Editing a nanobody against glutamate racemase

The starting design is a nanobody whose three binding loops, CDR1 to CDR3, rest on helices and a short loop of glutamate racemase from Vibrio vulnificus. All structures and outcomes here are computed, not measured, with each effect resting on how a modelled interface is rated.

Target sequence: MESSNQPNVLIFDSGVGGLSVFQEINKRLPEVNYYYLFDNQAYPYGELSQETLLARVEALVVKMTQQFAIDLVVIACNTASTIVLPTLRAKLPIPVVGVVPAIKPASLLANRAVGLIATPATVTRQYTHDLIRDFAHEKEVELLGSTRLVDIAEEKLRGRQVDQQELAMILKPMKHKVDVAVLGCTHFPLLKEEIQQVLGDEIILVDSGEAIARRVQSLLHQLSPQSTKTPWRIFSTAQPWDEAALNGSLKTMGFNAIELYPL

Starting binder: QVQLVESGGGLVQPGGRLRLSCAASGFTFRLFSMQWYRQSPGTERELVAAILSDGTVIDYGDSVKGRFTISRDNAKTTVYLEMNSLKPEDTATYYCSADDPLAQYWGRGTQVTVSS

Numbering is sequential along each chain, with no antibody scheme. The binder's CDR1 lays Leu31 against the target's Tyr127, Leu131 and Phe135, and CDR2 sets Leu52 on the target's Ile83 and Pro86. In CDR3, Asp99 forms a salt bridge with the target's Arg89, while Pro101 lies along target residues Gly98 to Val100. Each design edits the running best binder and is compared with it.

Assume Leu52 to Phe and Ala103 to Gly are introduced. Is binding predicted to drop? Yes, steeply. Leu52 normally touches the target's Ile83 and Pro86, and the backbone of Ala103, in CDR3, hydrogen-bonds to its Arg89. The edited binder cannot be placed reliably, so new contacts are unknown and neither edit can be singled out.

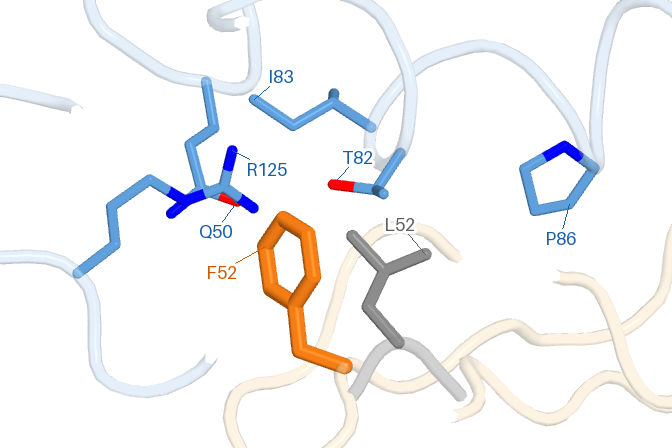
Leu52 to Phe near the target's Gln50, Ile83 and Pro86, with the old side chain gray, the new one orange and target residues blue. Dashes in these pictures mark polar contacts in a single prediction; the discussion ignores those that don't recur across predictions.

Is the variant with Asp99 to Glu and Ala103 to Leu predicted to be the better binder? No, it is predicted to be worse. Glu99 keeps the salt bridge to the target's Arg89 and reaches its Pro86. Leu103, however, loses the backbone bond to Arg89 and only grazes it and the target's Arg215. Either edit could be responsible.

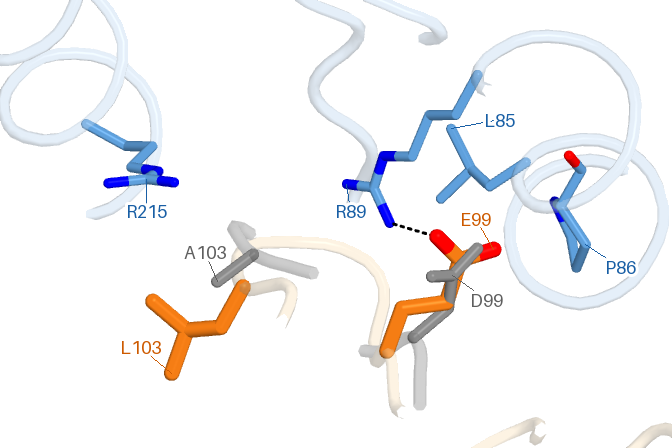
Asp99 to Glu and Ala103 to Leu near the target's Pro86, Arg89 and Arg215.

Does Arg30 to Lys reduce predicted affinity? No, it seems steady. This CDR1 residue loses its salt bridge to the target's Asp134 but still touches the target's Asp130 and stays near the like charge of its Arg133. The bridge apparently matters little.

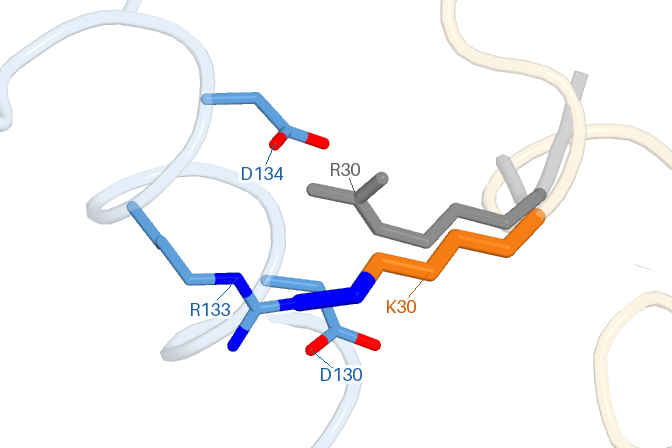
Arg30 to Lys near the target's Asp130, Arg133 and Asp134.

What does Ala103 to Tyr do to predicted affinity? It increases, and this design becomes the running best. The backbone bond to the target's Arg89 gives way to packing against its Arg215. Aromatic rings can lie favorably against arginine, which may explain the gain.

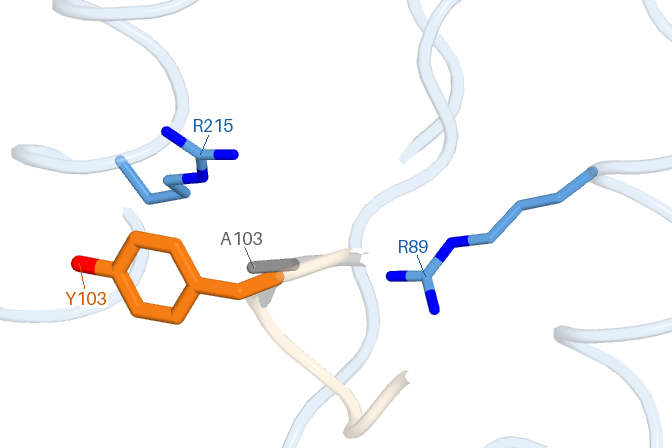
Ala103 to Tyr near the target's Arg89 and Arg215.

Assume Leu102 to Val is introduced in CDR3. Is binding predicted to drop? Yes, it is. Leucine touches the target's Ile212 and Arg215. Valine keeps the Arg215 contact and a backbone hydrogen bond to it, but seems too short to reach the greasy side chain of Ile212.

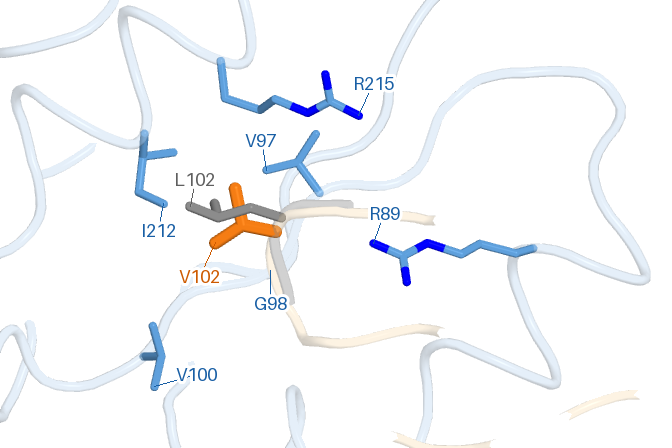
Leu102 to Val near the target's Ile212 and Arg215.

Is the variant with Leu102 to Ile and Tyr103 to Arg predicted to bind better? No, worse. Ile102 loses both the target's Ile212 and the backbone bond to its Arg215. Arg103 still rests on Arg215 but brings positive charges together. Both changes could plausibly contribute.

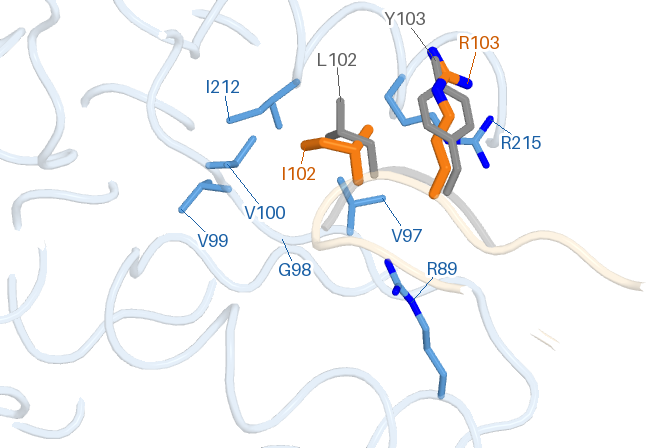
Leu102 to Ile and Tyr103 to Arg near the target's Ile212 and Arg215.

Does Leu52 to Phe alone reduce predicted affinity? Yes, it seems to fall sharply. The ring keeps the target's Ile83 but trades its Pro86 for the polar Gln50, suggesting a poor fit where leucine sits. This edit could be enough to explain the earlier loss alongside Gly103.

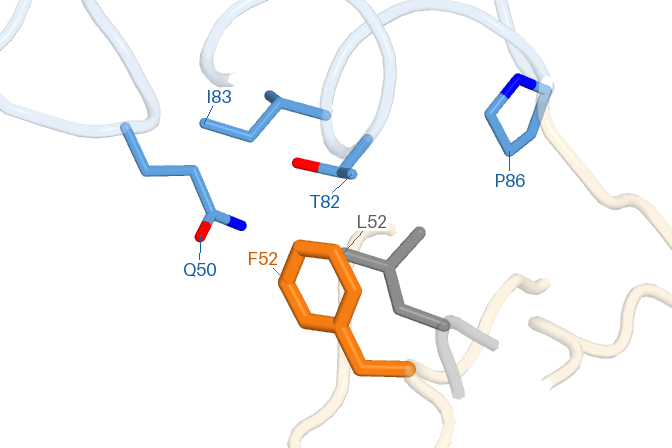
Leu52 to Phe near the target's Gln50, Ile83 and Pro86.

How do Pro101 to Phe and Gln104 to Asp affect predicted affinity? It decreases greatly. Pro101 nestles against the target's Leu85 and Gly98 to Val100, with backbone hydrogen bonds to Gly98 and Arg89, while Gln104 only skims Arg89. Replacing the rigid proline with a bulky ring may disrupt CDR3, but the edits come together and no dependable binding arrangement emerges.

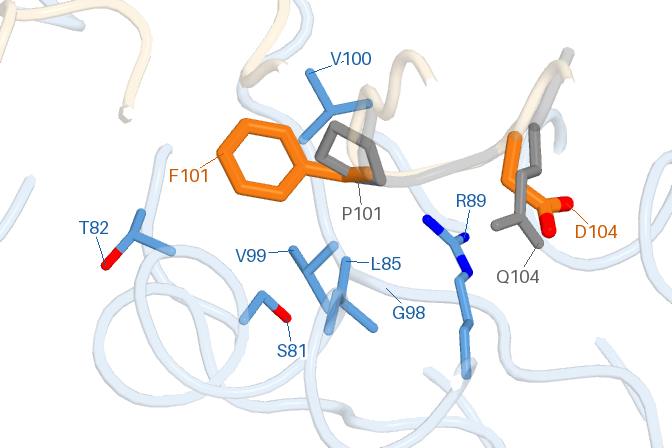
Pro101 to Phe and Gln104 to Asp near the target's Leu85, Arg89 and Gly98 to Val100.

Assume Ile58 to Gly is introduced in CDR2. Is binding predicted to drop? Yes, a drop is predicted. Isoleucine rests on the target's Pro86, whereas glycine, with no side chain, only brushes the target's Leu54. The binder's Leu52 also leaves Pro86, so the cost probably reflects thinner hydrophobic cover.

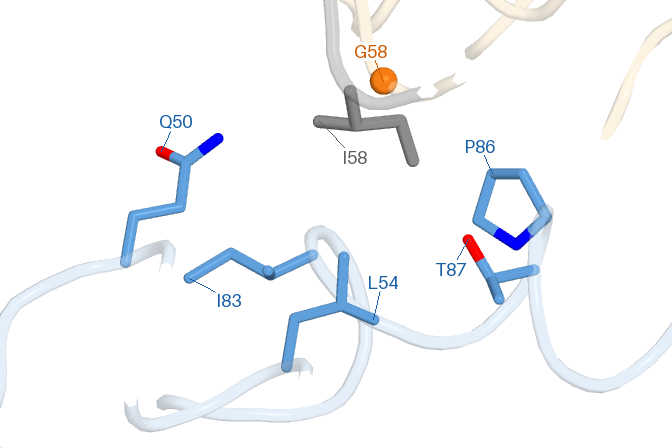
Ile58 to Gly near the target's Leu54 and Pro86.

Is the Leu102 to Asp variant predicted to be the better binder? No, far worse, and the model finds no reliable placement. Although the target's Arg215 offers an opposite charge, aspartate is short and polar, and probably cannot replace leucine's packing on the target's Ile212.

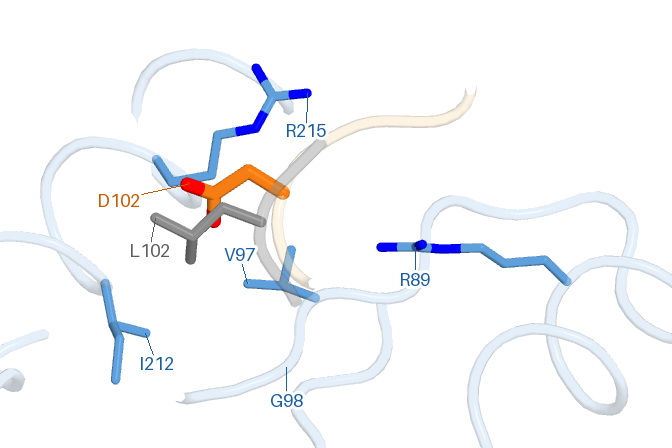
Leu102 to Asp near the target's Ile212 and Arg215.

Do Ser53 to Thr and Leu102 to Tyr reduce predicted affinity? No, it seems to increase, and both edits join Tyr103 in the running best. In CDR2, threonine's extra methyl group turns a glancing contact with the target's Tyr127 into packing. Tyr102 keeps leucine's contacts with the target's Ile212 and Arg215 and adds its Val100. Both appear to fill space, so the credit cannot be divided.

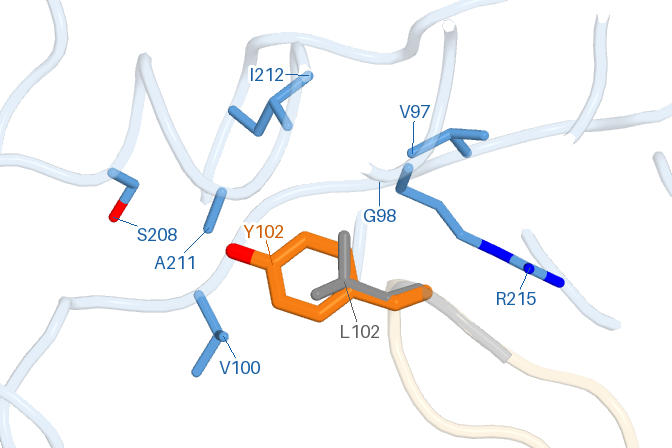
Leu102 to Tyr near the target's Val100, Ile212 and Arg215.

What is the predicted effect of Thr56 to His in CDR2? There is no discernible change in affinity. Histidine leans on the target's Gln50, which threonine hardly reaches, but the extra contact brings no evident benefit. Thr56 stays.

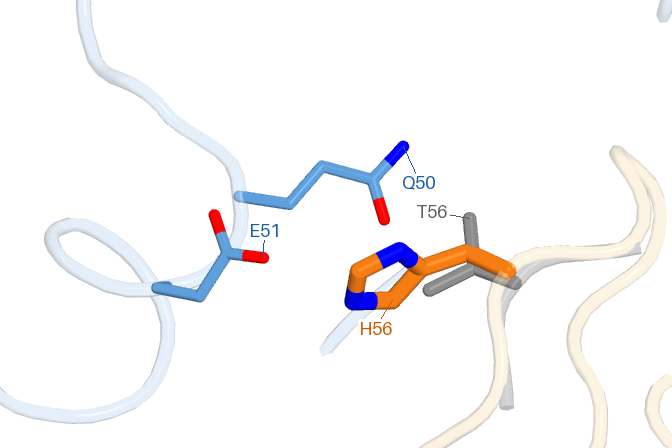
Thr56 to His near the target's Gln50 and Glu51.

Assume Ser33 to Ile and Thr53 to Trp are introduced. Is binding predicted to drop? Yes, heavily. Ile33, in CDR1, presses on the target's Pro86, which serine only grazes, and Trp53 touches the target's Thr82 as well as Tyr127. Yet the binder's Leu52 loses Pro86, and its Tyr60 loses a hydrogen bond to the target's Thr87. The combined bulk may push the surfaces out of register.

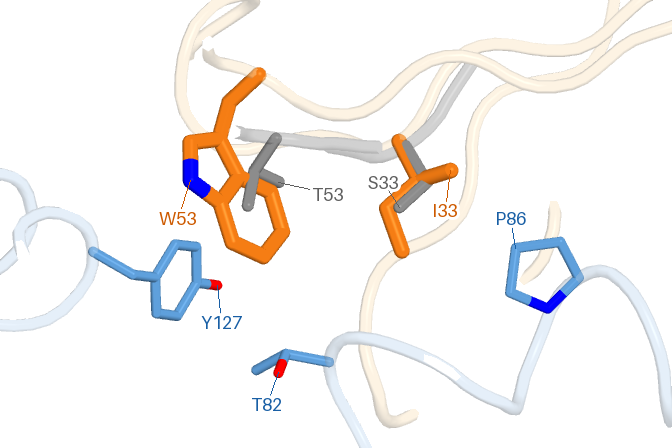
Ser33 to Ile and Thr53 to Trp near the target's Thr82, Pro86 and Tyr127.

Is the Tyr103 to Trp variant predicted to bind better? No, it is predicted to be weaker. Tryptophan still lies against the target's Arg215 and even restores the backbone bond to its Arg89. The contacts do not explain the loss.

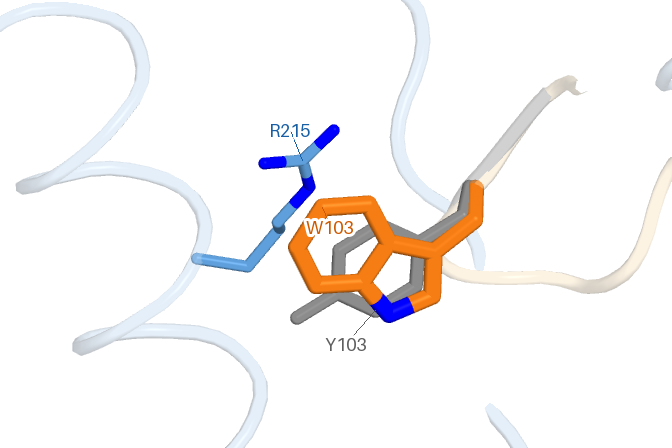
Tyr103 to Trp beside the target's Arg215.

Do Asp100 to Gly and Pro101 to Ile reduce predicted affinity? Yes, it seems to decrease. Both CDR3 positions keep their backbone bonds, and Ile101 adds the target's Ser81 to proline's contacts. With those contacts intact, a floppier loop is one possible cause, since gaining glycine and losing proline each free the backbone.

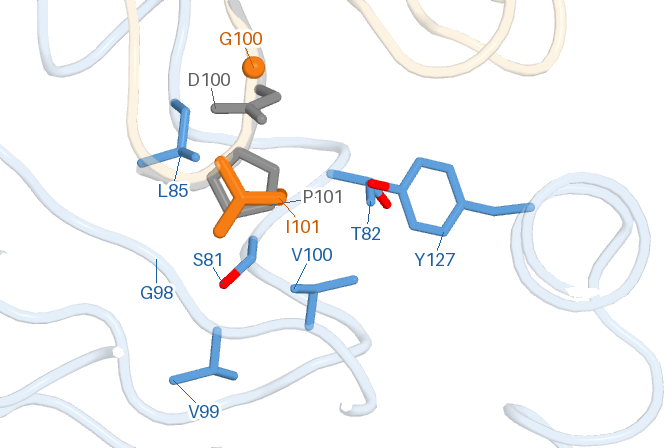
Asp100 to Gly and Pro101 to Ile near the target's Ser81 and Gly98 to Val100.

How do Asp99 to Gln and Asp100 to His affect predicted affinity? It decreases. Gln99 offers the target's Arg89 a hydrogen bond in place of the salt bridge, while His100 keeps the backbone bond to it. Removing negative charge near this arginine is a likely cause, though neither edit is tested alone.

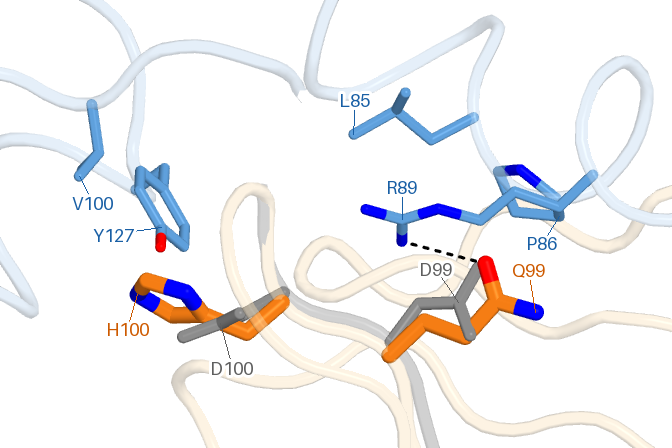
Asp99 to Gln and Asp100 to His near the target's Pro86 and Arg89.

The best design overall carries Ser53 to Thr, Leu102 to Tyr and Ala103 to Tyr. It is predicted to bind far better than the start, with a confidently modelled interface.

Final binder: QVQLVESGGGLVQPGGRLRLSCAASGFTFRLFSMQWYRQSPGTERELVAAILTDGTVIDYGDSVKGRFTISRDNAKTTVYLEMNSLKPEDTATYYCSADDPYYQYWGRGTQVTVSS

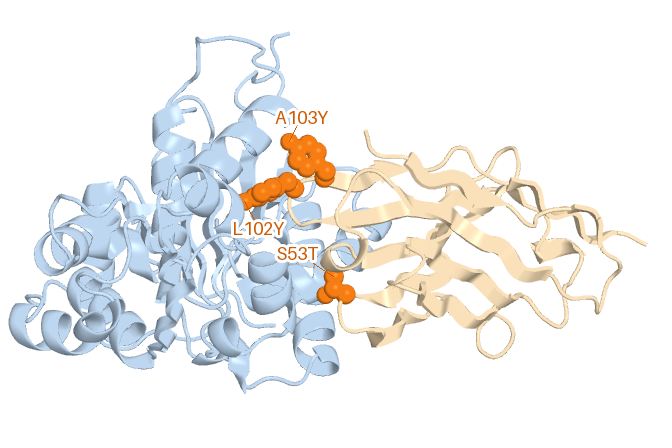
The final complex, with the target pale blue, the binder pale orange and side chains that differ from the start as orange spheres.

For this target, the predictions favor a CDR3 that keeps Asp99, Asp100 and Pro101 against the target's Arg89 and neighboring loop, although these were edited only in pairs. Binder position 102 does best with leucine or tyrosine reaching the target's Ile212, and 103 with tyrosine on its Arg215. Around the target's Ile83 and Pro86, they favor the binder's aliphatic Leu52 and Ile58, with a modest threonine at 53 meeting the target's Tyr127. Binder positions 30 and 56 tolerate the substitutions tried. The predictions disfavor phenylalanine at 52, glycine at 58, short or acidic side chains at 102, tryptophan at 103, and added bulk at 33 and 53 together.